Computational substitution trials on a nanobody against a cupin 2 domain-containing protein

The target is a cupin 2 domain-containing protein from Marinobacterium, which may be one domain of a longer chain: MTQVNNLLTNLPDASTAEVFEALAGAKGVEIERIVSHGQSSPEIGWCEQDRNEWVMVLRGAARIDFDATEDAGLGKSAELREGDSLNIPAGCRHRVGWTTPDFPTVWLAVHYPADQDPFGEAS
The starting binder is a nanobody, numbered here sequentially along its chain: QVQLVESGGGLVQAGGSLTLSCVASGRTISTLVIGWFRQAPGKEREFVAAIRGSGGSTNYADSVKGRFTISRDDAKNTVYLQMNSLKPEETAVYYCAAYNGFSLHVLPDGYKYWGQGTQVTVSS

The predicted pose of the binder on its target:
């Protein structure tokens, strides 16, 4: 049964670890909510994944860092606040540099296949 | 390249317990998301549990919550799945899977590296 869900109410407690919840998915696509409370990626190593990731901060604040050698047009880092979104292309090396410890950060993330342009533009 | 080797499968009576192990090589597990999937004959692979290699986040399928525990031992580069109160319908090949990322994906499409699988048979 289809029902209305509010991603910002009754948030799980993320004080000791980030909480992941699968929201929807199909072949090649996965949509999830992530709740963070001050967590960041390990200082050693970069995330480098085979799919694109579109991410939005629904509440809270965060910073995503990129490998300085990337030629993706994203610069060294992106600060994200409520309402901000960012597309991280497949193969783009990144990490979560910071999430605010002051209150929960709620992310909406969409993972989708590398051979798609989210705007339908011909390459 | 990451290689994953599962072990610990076998035959157990309903209500029994098994511990599965997944040994990773080629990369430290601290940089990986590692998950367990299972596939019964004639069915698609289904999500069981996942753990981030650092930070402690875990995710479980609803059907196993409270009975299964995923954990890691960084010194051995190994992820474990403790399975308690096993049911006959949990008979399947169990696969370890991994990828370099953050999300605890519940679909097999999200995982890049796969082990060969270990058989778990739960007799009634």
């Amino acid at each position: 049964m289809t029902q209305v869900n509010n991603l910002l109410t009754n948030l799980p407690d993320a004080s000791t670890a980030e909480v992941f919840e699968a929201l929807a998915g199909a072949k090649g696509v996965e949509i999830e909510r992530i709740v963070s409370h001050g967590q960041s990626s390990p200082e050693i190593g970069w995330c480098e994944q085979d799919r694109n990731e579109w991410v939005m901060v629904l509440r809270g604040a965060a910073r995503i860092d990129f490998d300085a050698t990337e030629d993706a047009g994203l610069g060294k880092s992106a600060e994200l606040r409520e309402g901000d979104s960012l597309n991280i292309p497949a193969g783009c090396r990144h990490r979560v540099g910071w999430t605010t410890p002051d209150f929960p950060t709620v992310w909406l993330a969409v993972h989708y296949p590398a051979d798609q342009d989210p705007f339908g533009e011909a390459s | 390249q990451v290689q994953l080797v599962e072990s610990g499968g076998g035959l157990v009576q309903a209500g029994g317990s098994l511990t599965l192990s997944c040994v990773a090589s080629g990369r430290t597990i601290s940089t990986l998301v590692i998950g367990w999937f299972r596939q019964a004959p004639g069915k698609e692979r289904e999500f069981v549990a996942a753990i981030r290699g650092s930070g402690g986040s875990t995710n479980y399928a609803d059907s196993v919550k409270g009975r299964f525990t995923i954990s890691r031992d960084d010194a051995k580069n190994t992820v474990y799945l403790q399975m308690n109160s096993l049911k006959p319908e949990e008979t399947a090949v169990y696969y370890c899977a991994a990828y370099n990322g953050f999300s605890l994906h519940v679909l097999p499409d999200g995982y890049k590296y796969w082990g060969q699988g270990t058989q778990v048979t739960v007799s009634s």
Every structure and every effect on binding described below was computed, and none was measured.

The starting nanobody served as the first parent sequence. Trial 1 combined three substitutions: S to A at position 54 and G to L at position 56, both in CDR2, and F to L at position 102 in CDR3. The triple variant ranked far better in silico and became the new parent sequence. Binder residue 54 rested on target P42 both before and after. L56 made only marginal contact with target T16 and A17, much as G56 had with A17. L102 gave up the contact of F102 with target V96 and settled against C47, while the backbone of binder L107 gained a hydrogen bond to target E30. The three changes came together, so the gain cannot be assigned to any one of them.

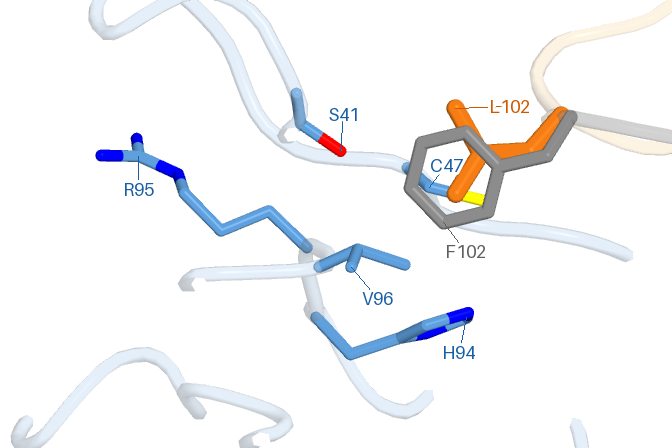
Close-up of F to L at position 102, with the old side chain in gray, the new one in orange and target residues S41, C47, H94, R95 and V96 in blue. These views use one predicted model apiece and draw its polar contacts as dashes; the text follows the consensus of the predictions, so the two can differ.

Trial 2 changed two CDR2 residues, R to S at position 52 and S to I at position 57. The pair was strongly disfavored by the calculation, and the parent sequence was kept. In the parent, binder R52 formed a salt bridge with target E18, the side chain of S57 hydrogen-bonded to the backbone of E18, and both residues touched F20. The variant had no reliably modelled pose, so its new contacts are unknown. A plausible reason is that neither replacement could restore what was removed: serine has no charge to offer E18, and isoleucine cannot form a side-chain hydrogen bond.

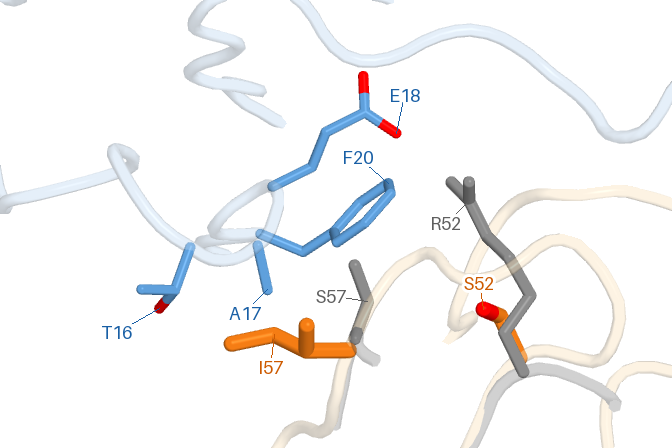
Close-up of S to I at position 57 and R to S at position 52, with the variant laid onto the earlier design's pose and target residues T16, A17, E18 and F20 shown.

Trial 3 made a single substitution in CDR2, A to F at position 54. It outperformed the parent sequence in silico and was carried forward. A54 had touched only target P42, whereas F54 reached both P42 and S41. The backbone hydrogen bond from binder L107 to target E30 disappeared, but the variant still came out ahead. The larger nonpolar surface of phenylalanine against proline probably accounts for the improvement.

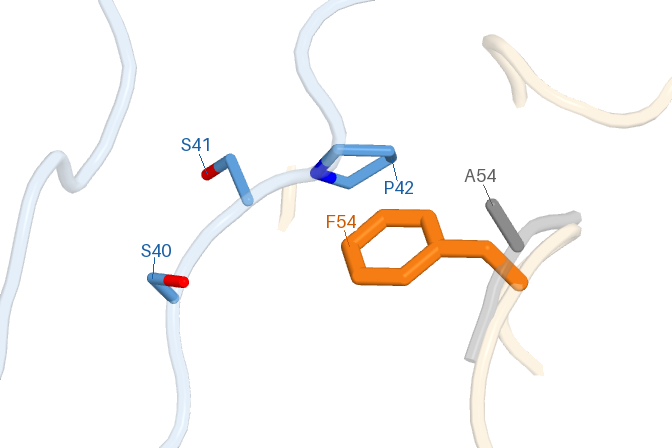
Close-up of A to F at position 54, beside target residues S40, S41 and P42.

Trial 4 paired two CDR3 substitutions, S to T at position 103 and G to V at position 110. The variant ranked far worse, leaving the parent sequence unchanged. Binder S103 had touched target F20 and hydrogen-bonded to E32, while G110 had come only marginally close to R51. No dependable pose was obtained for the variant. Threonine keeps the hydroxyl group of serine, so added bulk at one or both positions is the likelier problem, although the trial does not show which.

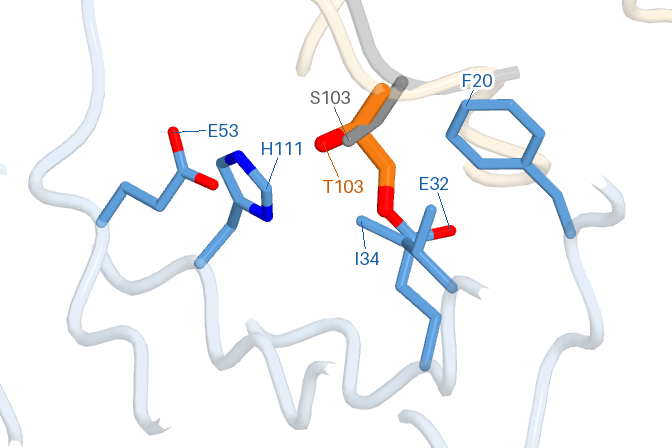
Close-up of S to T at position 103, with target residues F20, E32, I34, E53 and H111.

Trial 5 replaced H with L at position 105, in the middle of CDR3. The calculation disfavored this single substitution, and it was not kept. Binder H105 had hydrogen-bonded to target E30 and R51 while resting against E30 and H111; L105 retained only the nonpolar contacts. Several hydrogen bonds appeared elsewhere, from N100 to E48, S103 to H111 and L107 to E30, but D109 lost its contact with G28. The loss of histidine's polar contacts with two charged residues may have outweighed those gains.

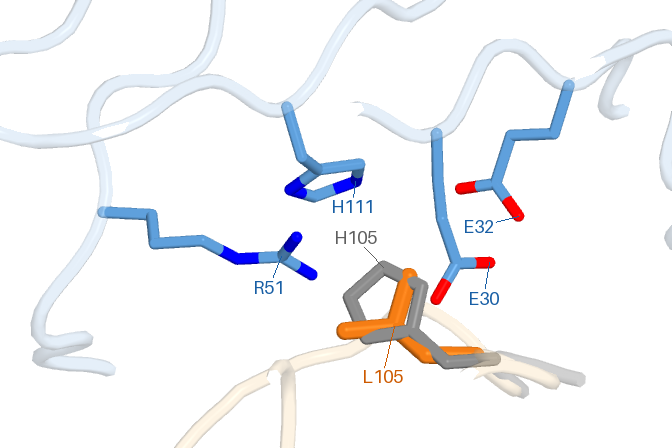
Close-up of H to L at position 105, with target residues E30, E32, R51 and H111.

Trial 6 brought together L to G at position 56 in CDR2 and, in CDR3, D to T at position 109 and K to A at position 112. It ranked far worse than the parent sequence, which stayed in place. Binder L56 had made slight contact with target T16 and A17. D109 had lain against K27 and G28, with its side chain hydrogen-bonded to the backbone of G28, and K112 had formed a salt bridge with D50. The variant's pose was too uncertain to compare contacts. Removing two charged side chains, one of them paired with an opposite charge, probably contributed, but the individual effects remain unresolved.

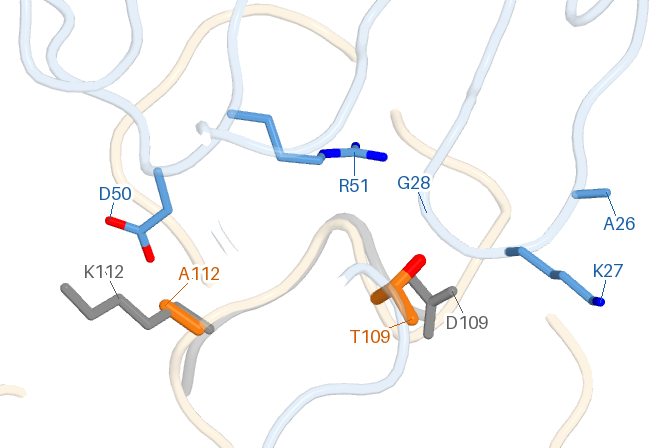
Close-up of D to T at position 109 and K to A at position 112, with target residues A26, K27, G28, D50 and R51.

Trial 7 coupled S to T at position 30 in CDR1 with D to E at position 109 in CDR3. This variant too was strongly disfavored, and the parent sequence stood. Binder S30 had only brushed target I44, whereas D109 had contacted K27 and G28. Glutamate has the same charge as aspartate but is longer, so a poorer fit at position 109 is a reasonable suspicion. With no trustworthy pose and two changes made at once, it remains only that.

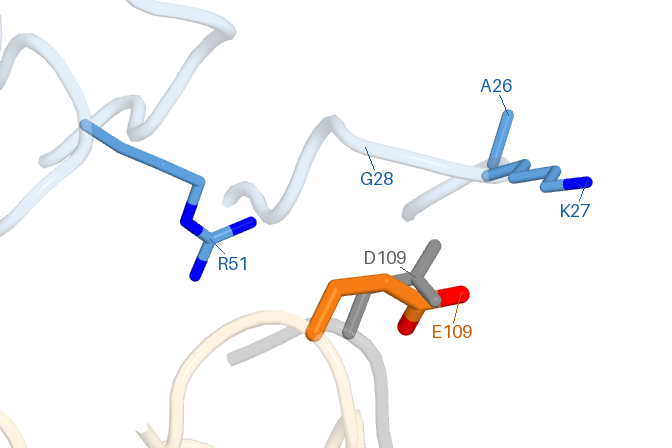
Close-up of D to E at position 109, with target residues A26, K27, G28 and R51.

Trial 8 substituted G with F at position 101 in CDR3. The variant fell far below the parent sequence in the ranking and was set aside. Binder G101 had made only slight contact with target C47 and Q49, and the model gave no reliable placement for its replacement. Since this was the only change, the large loss belongs to it. The likely cause is the introduction of a bulky aromatic ring where glycine has no side chain at all.

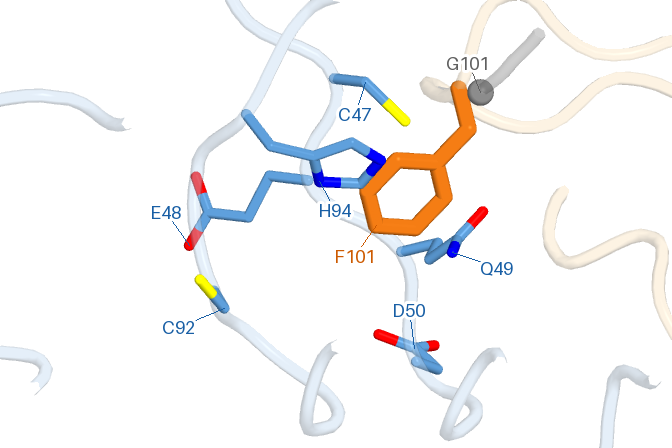
Close-up of G to F at position 101, with the variant laid onto the earlier design's pose and target residues C47, E48, Q49, D50, C92 and H94 shown.

Trial 9 joined H to L at position 105 with P to D at position 108, both in CDR3. The pair ranked better than the parent sequence and replaced it. As in trial 5, binder L105 kept its contacts with target E30 and H111 but lost the hydrogen bonds of H105. Residue 108 had no steady target contact before or after. Nearby, however, D109 gained a salt bridge with R51, though it lost its contact with G28, and the backbone of L107 bonded to E30. Because H105L alone had ranked worse, the improvement depended on adding P108D, perhaps through an indirect effect on the neighboring D109.

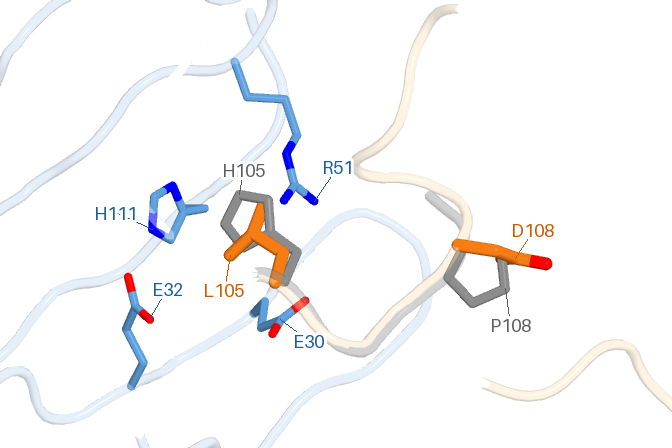
Close-up of H to L at position 105 and P to D at position 108, with target residues E30, E32, R51 and H111.

Trial 10 combined L to S at position 56 in CDR2 with S to G at position 103 and V to L at position 106 in CDR3. The triple variant underperformed in silico and was not adopted. S56 had no steady target contact, and G103 lost the hydrogen bond of S103 to target E32. L106 preserved the contact of V106 with A22 and its backbone bond to E30. Elsewhere, binder R52 lost its salt bridge with E18 and N100 lost its contacts with E48, despite new bonds from N59 to F20 and L104 to E32. The lost polar contacts offer a plausible explanation, but not one that singles out a substitution.

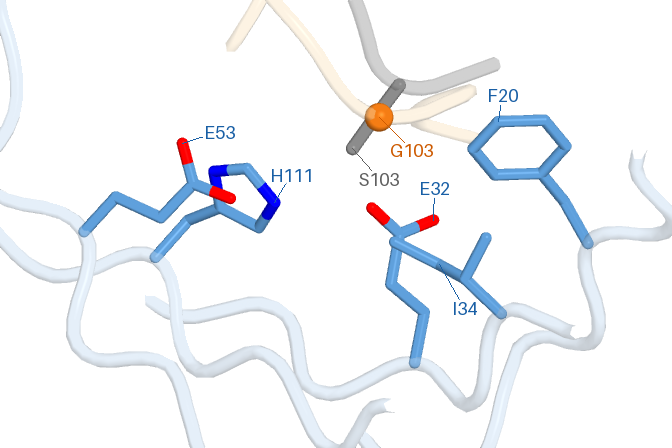
Close-up of S to G at position 103, with target residues F20, E32, I34, E53 and H111.

Trial 11 placed H in place of L at position 105 and Y in place of L at position 107. The calculation disfavored the pair, so the parent sequence remained. Binder H105 regained hydrogen bonds to target E30 and R51, and S103 gained one to H111. Y107 still touched G25 and E30, but its backbone no longer bonded to E30. That loss may have mattered, yet the contacts alone do not clearly explain why the balance was unfavorable.

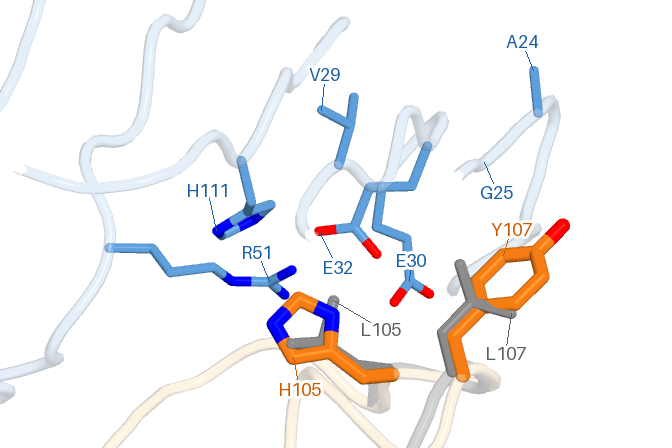
Close-up of L to H at position 105 and L to Y at position 107, with target residues A24, G25, V29, E30, E32, R51 and H111.

Trial 12 changed adjacent CDR3 residues, Y to N at position 99 and N to F at position 100. Together they ranked worse, and neither was retained. Y99 had made only slight contact with target Q49, and N99 made none that was steady. The side chain of N100 had hydrogen-bonded to the backbone of W46 and E48; F100 had no such bonds and only grazed C47 and E48. Phenylalanine cannot replace asparagine's polar contacts, which probably explains at least part of the decline.

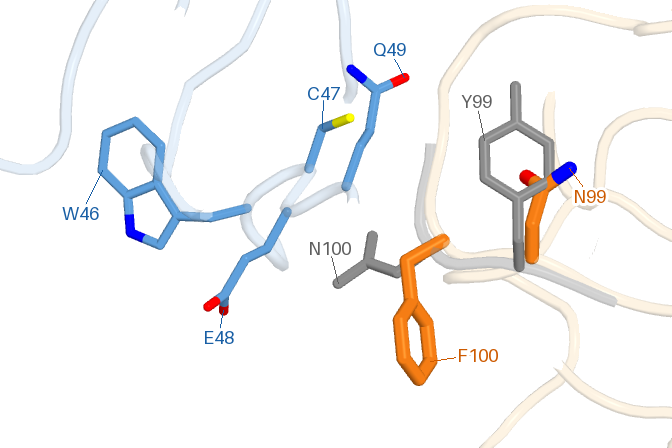
Close-up of N to F at position 100 and Y to N at position 99, with target residues W46, C47, E48 and Q49.

Trial 13 introduced L to F at position 102 and S to A at position 103. The double variant underperformed the parent sequence and was dropped. F102 held the contact with target C47 and added one with V96. A103 still touched F20 but lost the hydrogen bond of S103 to E32. Loss of the serine hydroxyl beside a charged residue is a likely contributor, though the effect of F102 was not tested separately.

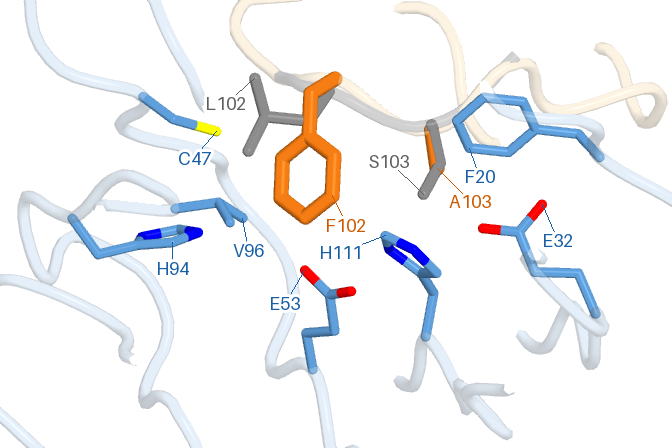
Close-up of L to F at position 102 and S to A at position 103, with target residues F20, E32, C47, E53, H94, V96 and H111.

Trial 14 paired Y to R at position 99 with G to A at position 110. Its ranking was essentially level with that of the parent sequence, which was retained. R99 and A110 made only slight contacts, the former with target Q49 and H111 and the latter with E30 and R51. Binder N100 lost its side-chain bonds to the backbone of W46 and E48, while L107 touched A26 and the backbone of D109 bonded to R51. These gains may have offset the losses.

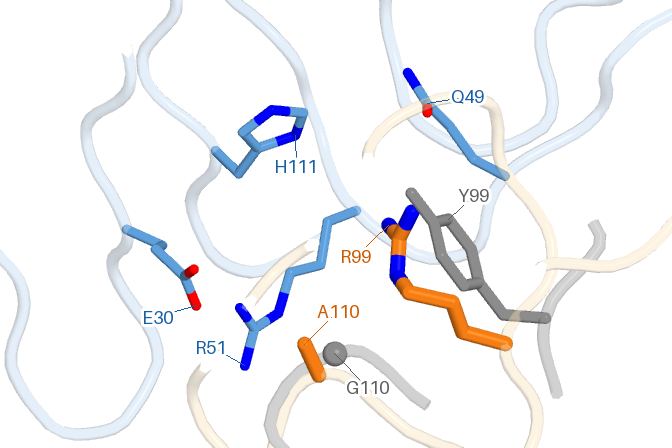
Close-up of G to A at position 110 and Y to R at position 99, with target residues E30, Q49, R51 and H111.

Trial 15 tested N to W at position 100 alone. The substitution ranked worse and was not carried forward. W100 remained against target E48 and formed a backbone-to-backbone hydrogen bond with it, but the side-chain bonds of N100 to the backbone of W46 and E48 were gone, as was the contact with C47. Tryptophan's large, mostly nonpolar side chain seems a poor substitute for a compact amide here.

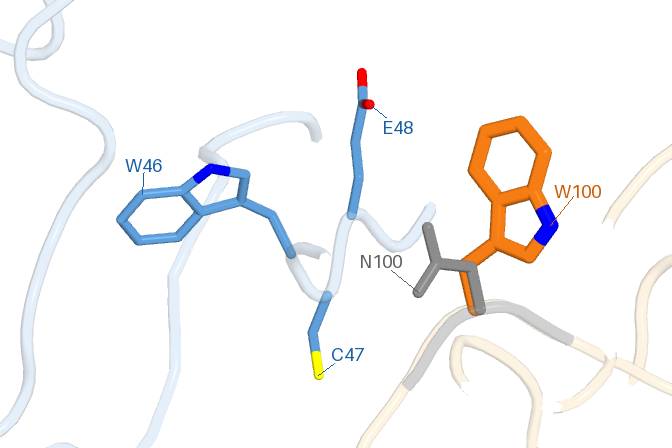
Close-up of N to W at position 100, with target residues W46, C47 and E48.

Trial 16 united L to N at position 107 with G to D at position 110. The calculation disfavored the combination, and the parent sequence was kept. N107 bonded through its side chain to the backbone of target V29 and kept its own backbone bond to E30, but lost the nonpolar contact with G25. D110 formed a salt bridge with R51 while lying near the like-charged E30. That repulsion may have offset some of the attraction; binder N100 also lost its bond to W46.

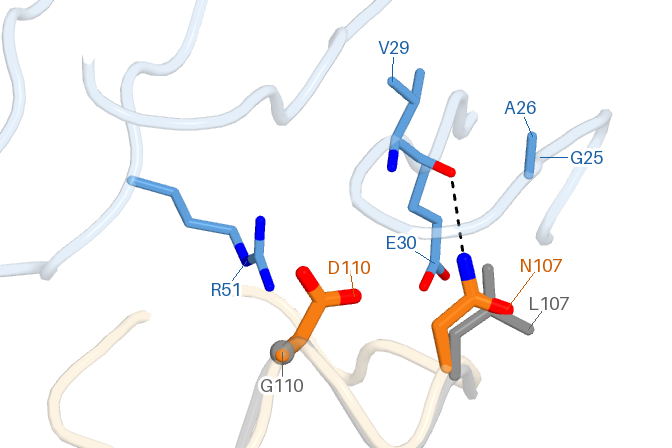
Close-up of L to N at position 107 and G to D at position 110, with target residues G25, A26, V29, E30 and R51.

Trial 17 assembled three CDR3 substitutions: N to Y at position 100, L to V at position 102 and S to N at position 103. The variant ranked far worse, and the parent sequence stood. Y100 still touched target E48 but lost the hydrogen bonds of N100, while V102 kept its contact with C47. N103 actually gained contacts, touching E32 and H111 as well as F20 and hydrogen-bonding to both E32 and E53. The loss at position 100 may have contributed, but the contacts do not account for so large a decline.

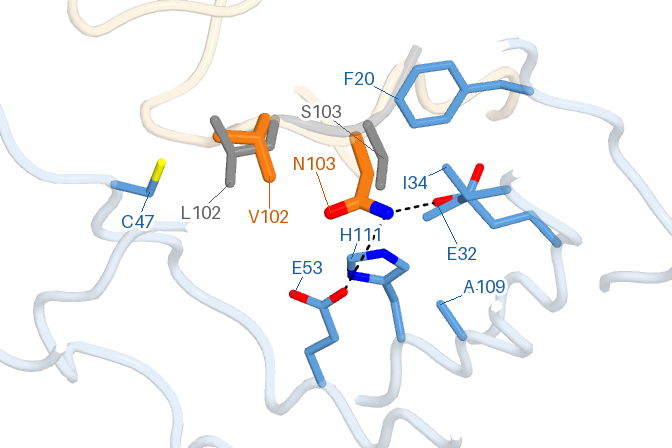
Close-up of S to N at position 103 and L to V at position 102, with target residues F20, E32, I34, C47, E53, A109 and H111.

The best design overall was the parent sequence established in trial 9, which ranked far better in silico than the starting nanobody. It carries F54, L56, L102, L105 and D108: QVQLVESGGGLVQAGGSLTLSCVASGRTISTLVIGWFRQAPGKEREFVAAIRGFGLSTNYADSVKGRFTISRDDAKNTVYLQMNSLKPEETAVYYCAAYNGLSLLVLDDGYKYWGQGTQVTVSS

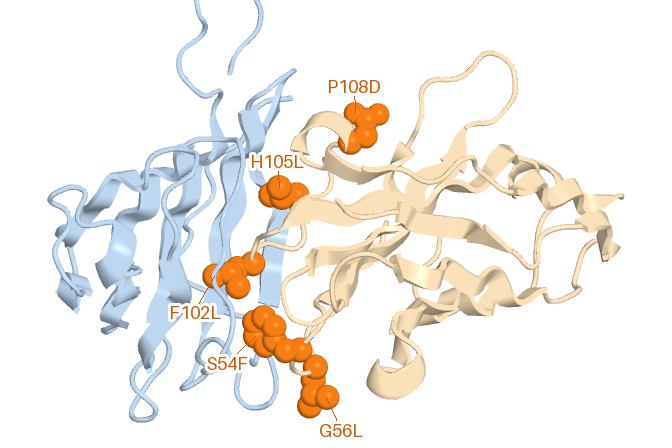
The whole final complex, with the target in pale blue, the binder in pale orange and the side chains that differ from the start as orange spheres.

The predictions favor a binder that meets this target with CDR2 and a long CDR3, matching charged and polar groups around a few nonpolar contacts. In CDR2, a large aromatic side chain at position 54 suits target P42, the clearest single gain. R52 and S57 are best kept as a pair, facing E18 and F20. In CDR3, position 100 favors asparagine, since every aromatic replacement ranked worse, although trial 14 held level without its modelled bonds. Position 101 should remain glycine. Serine is the safest choice at position 103, where both smaller and larger replacements appeared only in losing combinations. Leucine at position 105 is favored together with D108, not with P108. Leucine at 107, aspartate at 109 and lysine at 112 also merit keeping, the last two for their charged partners R51 and D50, though their replacements were tested only in combinations. What to avoid is bulk beside the tight CDR3 contacts, the loss of paired charges, and the assumption that more contacts must mean a better design.